Notes on Minibinder Candidates for an AhpC/TSA Antioxidant Enzyme Domain-Containing Protein

The target is an AhpC/TSA antioxidant enzyme domain-containing protein from Synechococcales.

Target sequence: MGAGRRRLVVLLGQLGDFDSLEYAQSLAAALPRLEAAGIGLLAIAIGTDTGAERFCRYTGLPRSCLQVDAAPELHRQLGLYAGLQTPLGPWPALLLMCAGIGSPGTLAEVLRGYSGDRQAPPRLEMPLFNLVGRGYQRPFELATVRLRNMVEVLGRWRTYVPRDDHLTQRGGTFILNADDTLLYSHRDAGILGFSATMARPLSFLEPYLGTSQAGPLRD

Starting binder sequence: MDEYVELQTEAFEELLNEDNDDPDHPRVLGVAILASIGFAIRNGASDEAIEKLIDVLRRAIEKYR

The two are predicted to dock like this:
């Protein structure tokens, strides 16, 4: 298992989860640097092969990096948060997913970007991630990206979300060493969000990409 | 807050103006607009911004009734 190199393993939710699209877009942009650092990427999502093909075309994530399962069995085995389970079906989950009703930090990040808070911590970003995560500019870009992802998903709902019963299943992010020891783990804690730092969602990679820049990511 | 709601309104107008044969599209669009109205109210968007979202919902109802 593991083929003798480090691996970034990302469990996404459903392909139509707006966080899944956003995360995949960020990972696609970072892939050259992951490969240069010898880190393999495997993403696992809930969906169908048809949805996976469109997801990869839209996000830029290579299809070879994405595995899809029809149900969240691996998510369950890893103890990832199953999301909202209500007798009302998927409607409460869809309501929460839309319009940026976010995980506990998401609205605060958007509001901070609009207030013009441009005091990102200096030199917290790796040069590789400058395209995907510039502090205060990032919150505005994230709002636009989320709205574009909403248009993509809602316009092609049955392709991305063929089943409604796992709509809010949450994911997690793991880094395994070549010997399969766990180097990093993050389990999504809320209904929305995929990183501890949504303003720079890939900052957790910096220690593993060989960078020695500005040290800690934030105050 | 109003700037974010205006971006949402533009996104919903794009979805509403699109030709779409997915049988779930009217339901999903309607639920998404309704959720955005609730979010806008809870987070203090102006009456003007909320009225624009309501207008998009009315137009969606008219298109798909």
């Amino acid at each position: 298992m593991g083929a003798g190199r480090r691996r970034l393993v990302v469990l996404l939710g459903q392909l139509g989860d707006f966080d899944s699209l956003e995360y995949a877009q960020s990972l696609a942009a970072a892939l050259p640097r992951l490969e240069a650092a010898g880190i393999g990427l495997l993403a696992i999502a809930i969906g169908t092969d048809t949805g996976a093909e469109r997801f990869c075309r839209y996000t830029g994530l290579p299809r070879s990096c994405l595995q899809v399962d029809a149900a969240p069995e691996l998510h369950r085995q890893l103890g990832l948060y199953a999301g909202l389970q209500t007798p009302l079906g998927p409607w409460p989950a869809l309501l929460l997913m839309c319009a940026g009703i976010g995980s506990p930090g998401t609205l605060a990040e958007v509001l901070r970007g609009y207030s013009g808070d441009r005091q990102a911590p200096p030199r917290l970003e790796m040069p590789l991630f400058n395209l995907v995560g510039r502090g205060y500019q990032r919150p505005f870009e994230l709002a636009t990206v989320r709205l574009r992802n909403m248009v993509e998903v809602l316009g092609r709902w049955r392709t991305y979300v063929p089943r409604d019963d796992h709509l809010t299943q949450r994911g997690g992010t793991f880094i395994l060493n070549a010997d399969d020891t766990l180097l990093y783990s993050h389990r999504d804690a809320g209904i929305l969000g995929f990183s501890a730092t949504m303003a720079r969602p890939l900052s957790f990679l910096e220690p593993y990409l060989g960078t020695s820049q500005a040290g800690p990511l934030r105050d | 807050m109003d700037e974010y709601v205006e971006l949402q309104t533009e996104a919903f107008e794009e979805l509403l103006n699109e030709d779409n044969d997915d049988p779930d599209h009217p339901r999903v669009l309607g639920v998404a607009i309704l959720a955005s109205i609730g979010f806008a109210i809870r987070n203090g968007a102006s009456d003007e911004a909320i009225e624009k979202l309501i207008d998009v919902l009315r137009r969606a109802i008219e298109k798909y009734r």

The structures and the changes in binding described here were all computed by a model; none was measured in an experiment.

The first candidate carried two mutations, Glu14 to Asp and Ala32 to Val. The model suggested that the pair left affinity for the target lower than before, so the incumbent, here the starting binder, stayed. On the binder's first helix, Glu14 had rested against target Val151; on the second, Ala32 had lightly touched Cys98 and Leu154. Neither replacement settled into a reliable position. Asp is shorter than Glu and Val bulkier than Ala, so either change may have disturbed the fit, and the pair cannot be separated.

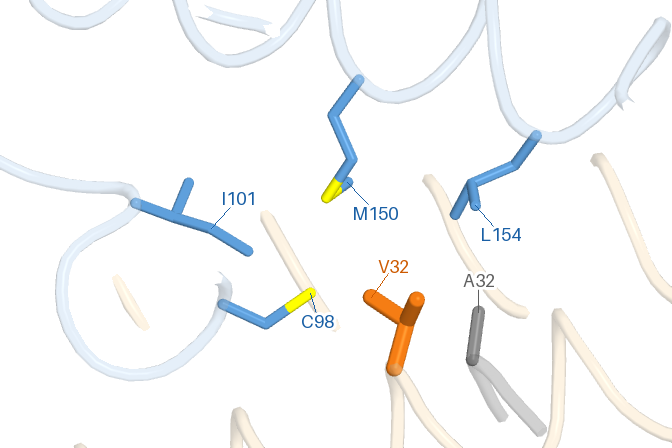
Close-up of Ala32 to Val, with the old side chain gray, the new one orange, and target residues Cys98, Ile101, Met150 and Leu154 blue. Here and below, any dashes link polar atoms that lie close in one sampled model; the discussion ignores those that don't recur across predictions.

The next candidate had Val31 to Ile, on the second helix. The binder bearing it was predicted to engage the target about as tightly as the incumbent did, and it was not carried forward. Val31 had sat against target Trp91, Leu94 and Leu95; Ile31 kept Trp91 and Leu95. Both side chains are nonpolar and similar in shape, which probably explains the small effect.

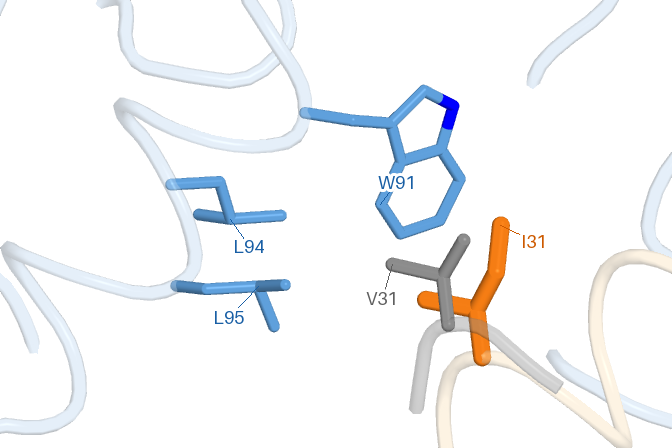
Close-up of Val31 to Ile beside target residues Trp91, Leu94 and Leu95.

Then came Leu7 to Trp, on the first helix. With it introduced, the predicted affinity of the binder fell, and the incumbent stayed. Leu7 had lain against target Leu147, whereas Trp7 turned up against Phe140 and Thr144. The larger aromatic ring found new neighbors but lost the old one, perhaps because it was too big for the original spot.

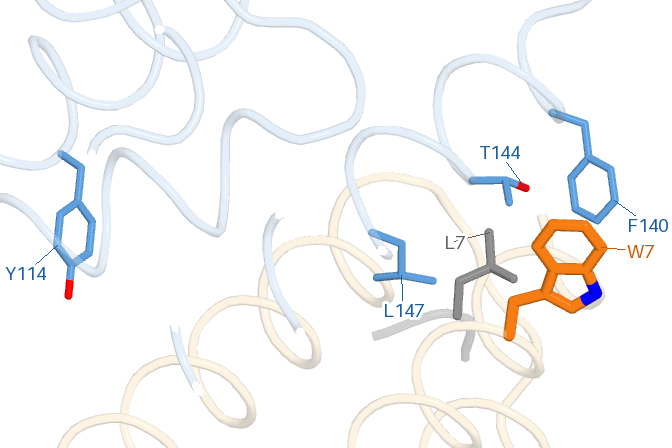
Close-up of Leu7 to Trp beside target residues Tyr114, Phe140, Thr144 and Leu147.

Ala32 to Leu and Ser36 to Met were tried together on the second helix. Binder with both mutations: a far weaker predicted hit than the incumbent, which was kept. Ala32 had made only light contact with target Cys98 and Leu154, and Ser36 had no lasting contact. Neither new side chain was placed with confidence. Both are much larger than what they replaced, so crowding is a plausible cause, though the blame cannot be divided.

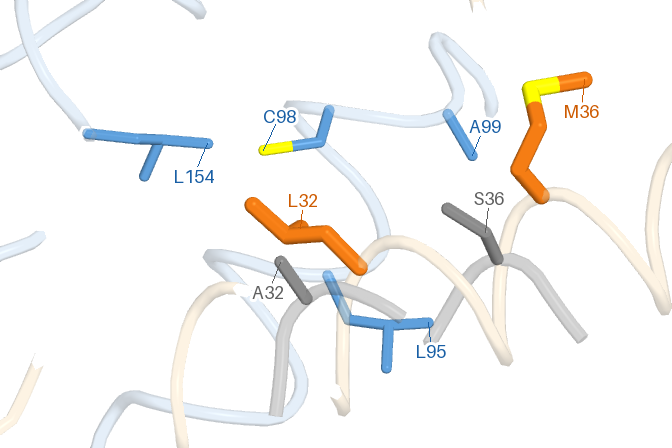
Close-up of Ala32 to Leu and Ser36 to Met beside target residues Leu95, Cys98, Ala99 and Leu154.

Position 7 came up again with Leu7 to Phe. Log entry: Leu7 to Phe against the incumbent, predicted worse, not carried forward. The contact between Leu7 and target Leu147 gave way to an aromatic side chain whose position was uncertain. As with Trp, the flat, bulkier ring seems to have suited this site less well than Leu.

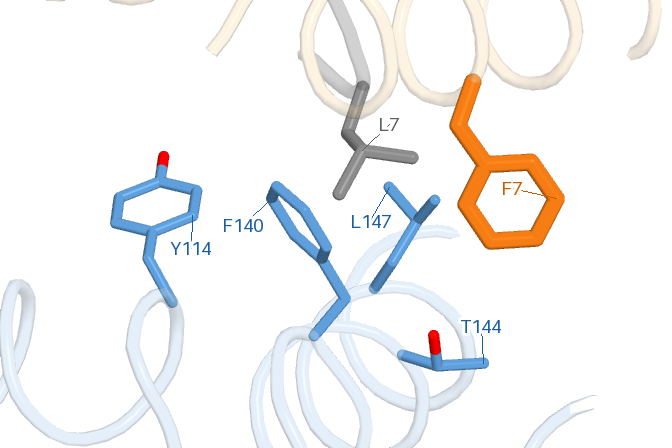
Close-up of Leu7 to Phe beside target residues Tyr114, Phe140, Thr144 and Leu147.

Asn43 to Thr changed a residue further along the second helix. The model suggested that it left affinity for the target about where it was, and the incumbent stayed. Neither Asn43 nor Thr43 held a steady contact with the target, so exchanging one polar side chain for another had little to act on.

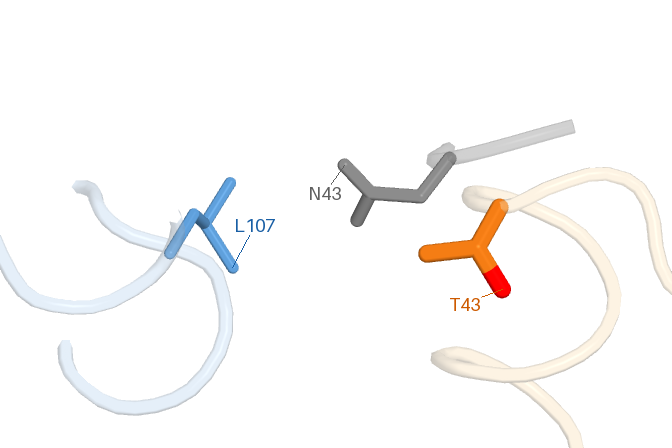
Close-up of Asn43 to Thr, with target residue Leu107.

Ala11 to Val was a small change in the first helix. The binder bearing it was predicted to engage the target far less tightly than the incumbent did, and it was dropped. Ala11 had only brushed target Met150 and Val151, and Val11 had no dependable position. Val is larger than Ala, so the likeliest reading is that there was little spare room here.

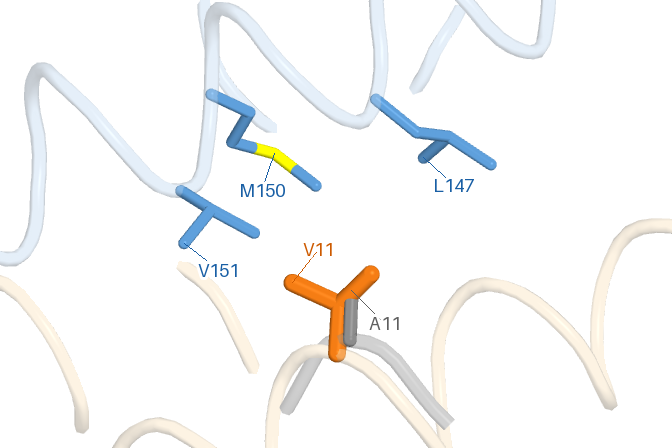
Close-up of Ala11 to Val beside target residues Leu147, Met150 and Val151.

Leu15 to Trp, on the first helix, was paired with Ala32 to Met on the second. With both introduced, the predicted affinity fell by a large margin, and the incumbent stayed. Leu15 had nestled against target Val151 and Leu154, and Ala32 had lightly touched Cys98 and Leu154. Neither replacement was confidently placed. Added bulk at two neighboring sites may have been too much, but the pair does not show which mutation mattered more.

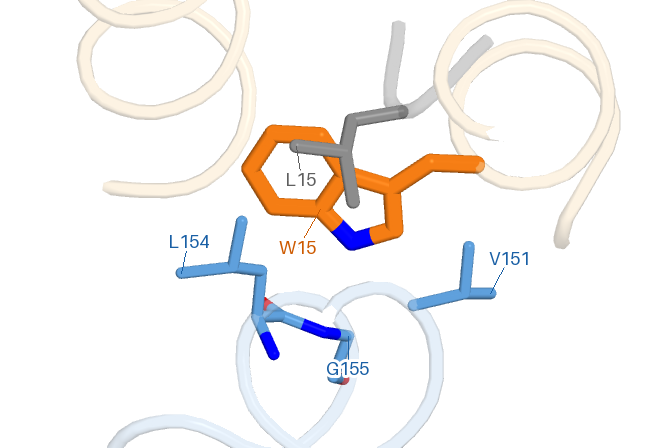
Close-up of Leu15 to Trp beside target residues Val151, Leu154 and Gly155.

Leu15 to Arg then tested the same position alone. Binder with this mutation: a far weaker predicted hit than the incumbent, which remained in place. Leu15's nonpolar contacts with target Val151 and Leu154 were replaced by a charged side chain with no reliable position. A positive charge is a poor match for two greasy neighbors, which probably accounts for the loss.

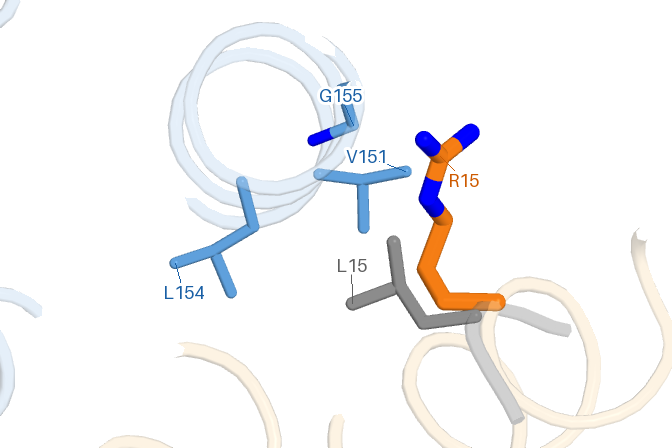
Close-up of Leu15 to Arg beside target residues Val151, Leu154 and Gly155.

Ala35 to Tyr moved attention back to the second helix. Log entry: Ala35 to Tyr against the incumbent, predicted worse, not carried forward. Ala35 had sat against target Leu95, and Tyr35 could not be placed with confidence. A large ring in place of a single methyl group may simply not have fitted.

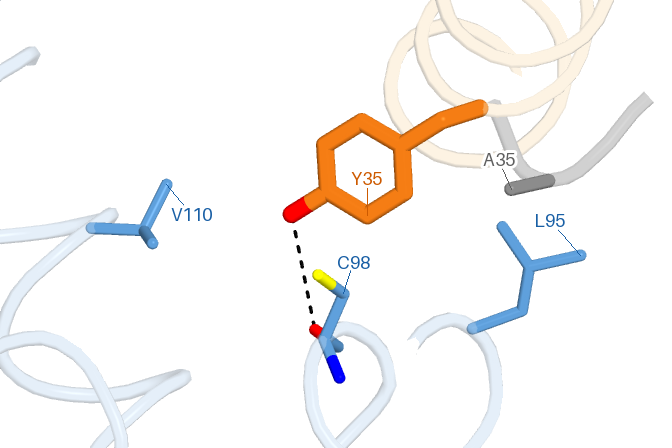
Close-up of Ala35 to Tyr beside target residues Leu95, Cys98 and Val110.

Ala35 to Phe removed the hydroxyl but kept the ring. The model suggested that this too left affinity for the target lower than before, and the incumbent stayed. The contact with target Leu95 was again exchanged for an uncertain position. Since Phe lacks Tyr's polar group, size looks the more likely problem.

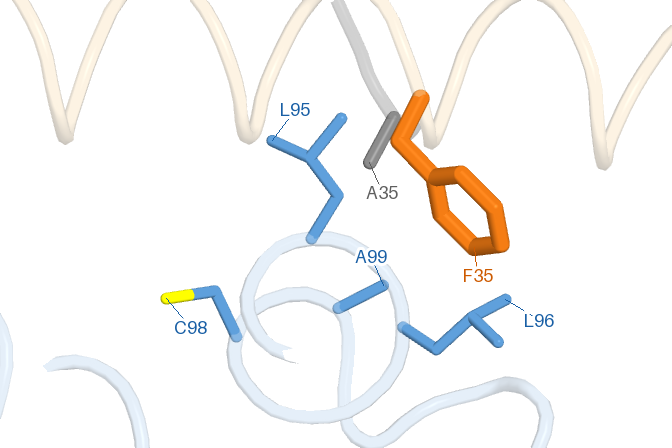
Close-up of Ala35 to Phe beside target residues Leu95, Leu96, Cys98 and Ala99.

Glu18 to Met fell in the loop between the two helices. The binder bearing it was predicted to engage the target far more tightly than the incumbent did, and it became the new incumbent. Glu18 had formed a salt bridge with target Arg156; Met18 gave that up and lay against Gly155 instead. Nonpolar contact may be worth more here than the charge pair, though one new contact hardly explains so large a gain.

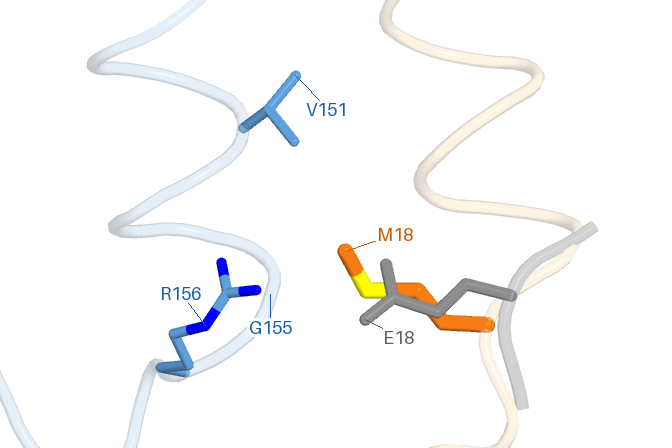
Close-up of Glu18 to Met beside target residues Val151, Gly155 and Arg156.

Leu7 to Ile and Arg27 to Gln were made together on the Met18 binder. With both introduced, the predicted affinity fell by a large margin, and the incumbent stayed. Leu7 had lightly touched target Phe140, Thr144 and Leu147; Ile7 rested against Leu147. Position 27 kept its contact with Trp91 but lost its positive charge. The listed contacts do not explain the size of the drop, nor which mutation caused it.

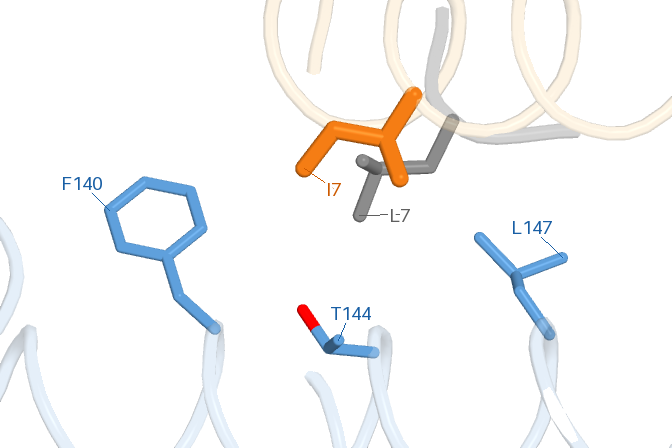
Close-up of Leu7 to Ile beside target residues Phe140, Thr144 and Leu147.

Phe12 to Leu, on the first helix, was combined with Val31 to Ile on the second. Binder with both mutations: a stronger predicted hit than the incumbent, whose place it took. Phe12 had lain against target Met150, which Leu12 only grazed. Ile31 touched Trp91 as well as Leu94 and Leu95, and binder Asp24 gained a salt bridge with target Arg158. Ile's extra reach may have helped, but Val31 to Ile alone had changed little in the earlier binder, and Phe12 to Leu was never tested alone.

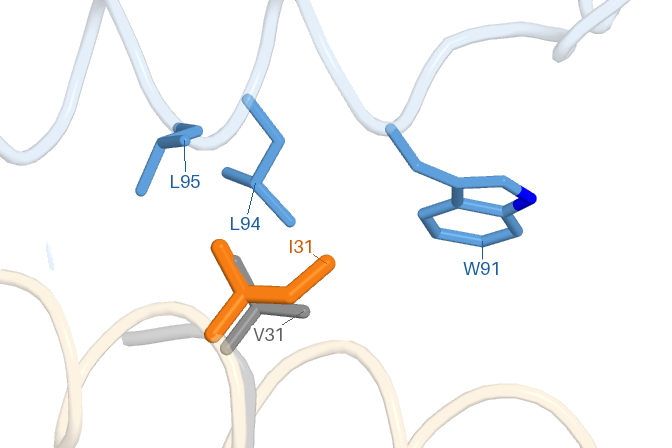
Close-up of Val31 to Ile beside target residues Trp91, Leu94 and Leu95.

Ile31 to Met followed at the same position. Log entry: Ile31 to Met against the incumbent, predicted worse, not carried forward. Met31 kept all three neighbors, Trp91, Leu94 and Leu95. Elsewhere, binder Asp22 gained a salt bridge with target Arg158, while Val28 lost its contact with Trp91. Met is more flexible than Ile, which may have cost something, but the contacts give no clear answer.

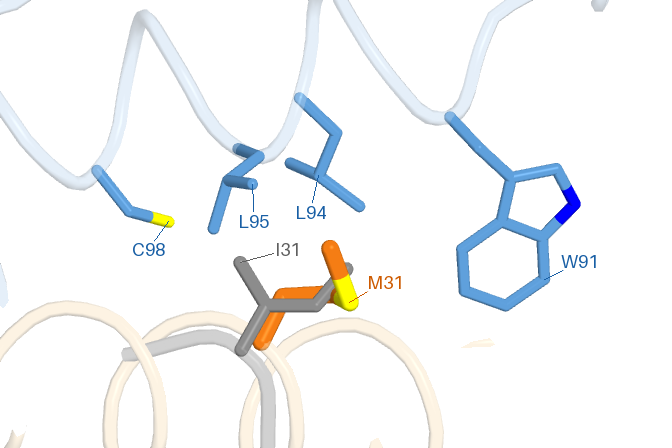
Close-up of Ile31 to Met beside target residues Trp91, Leu94, Leu95 and Cys98.

The best candidate overall was therefore the one with Leu12, Met18 and Ile31, predicted to bind far better than the starting binder.

Final binder sequence: MDEYVELQTEALEELLNMDNDDPDHPRVLGIAILASIGFAIRNGASDEAIEKLIDVLRRAIEKYR

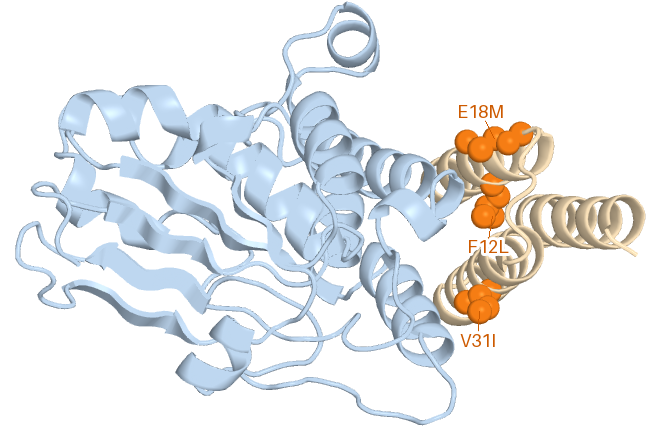
The whole final complex, with the target pale blue, the binder pale orange, and the side chains that differ from the start shown as orange spheres.

What did this target want from a binder? The predictions favored two helices presenting modest nonpolar side chains to a largely nonpolar surface. At position 7, Leu was preferred to Trp and Phe; Ile was tried only alongside another mutation. Position 15 also favored Leu, facing Val151 and Leu154, and Arg there was strongly disfavored. Position 31, near Trp91, Leu94 and Leu95, accepted Val or Ile but not Met.

Small residues mattered where the helices ran close to the target. Ala was favored at 11 over Val, and at 35 over Tyr and Phe. Ala32 probably belongs with them, although its larger replacements were always tested in company. In the loop, Met18 near Gly155 was favored over Glu, the clearest single gain.

Polar contacts seemed to play a supporting part at the edge: in the final model, Asn20 hydrogen-bonded to the backbone of Gly155, and Asp24 and Glu14 paired with Arg158 and Arg148. None of these was tested by a mutation of its own. The predictions advise against bulk at the tight Ala positions and charge at position 15, and suggest little is to be gained at position 43, which had no steady contact.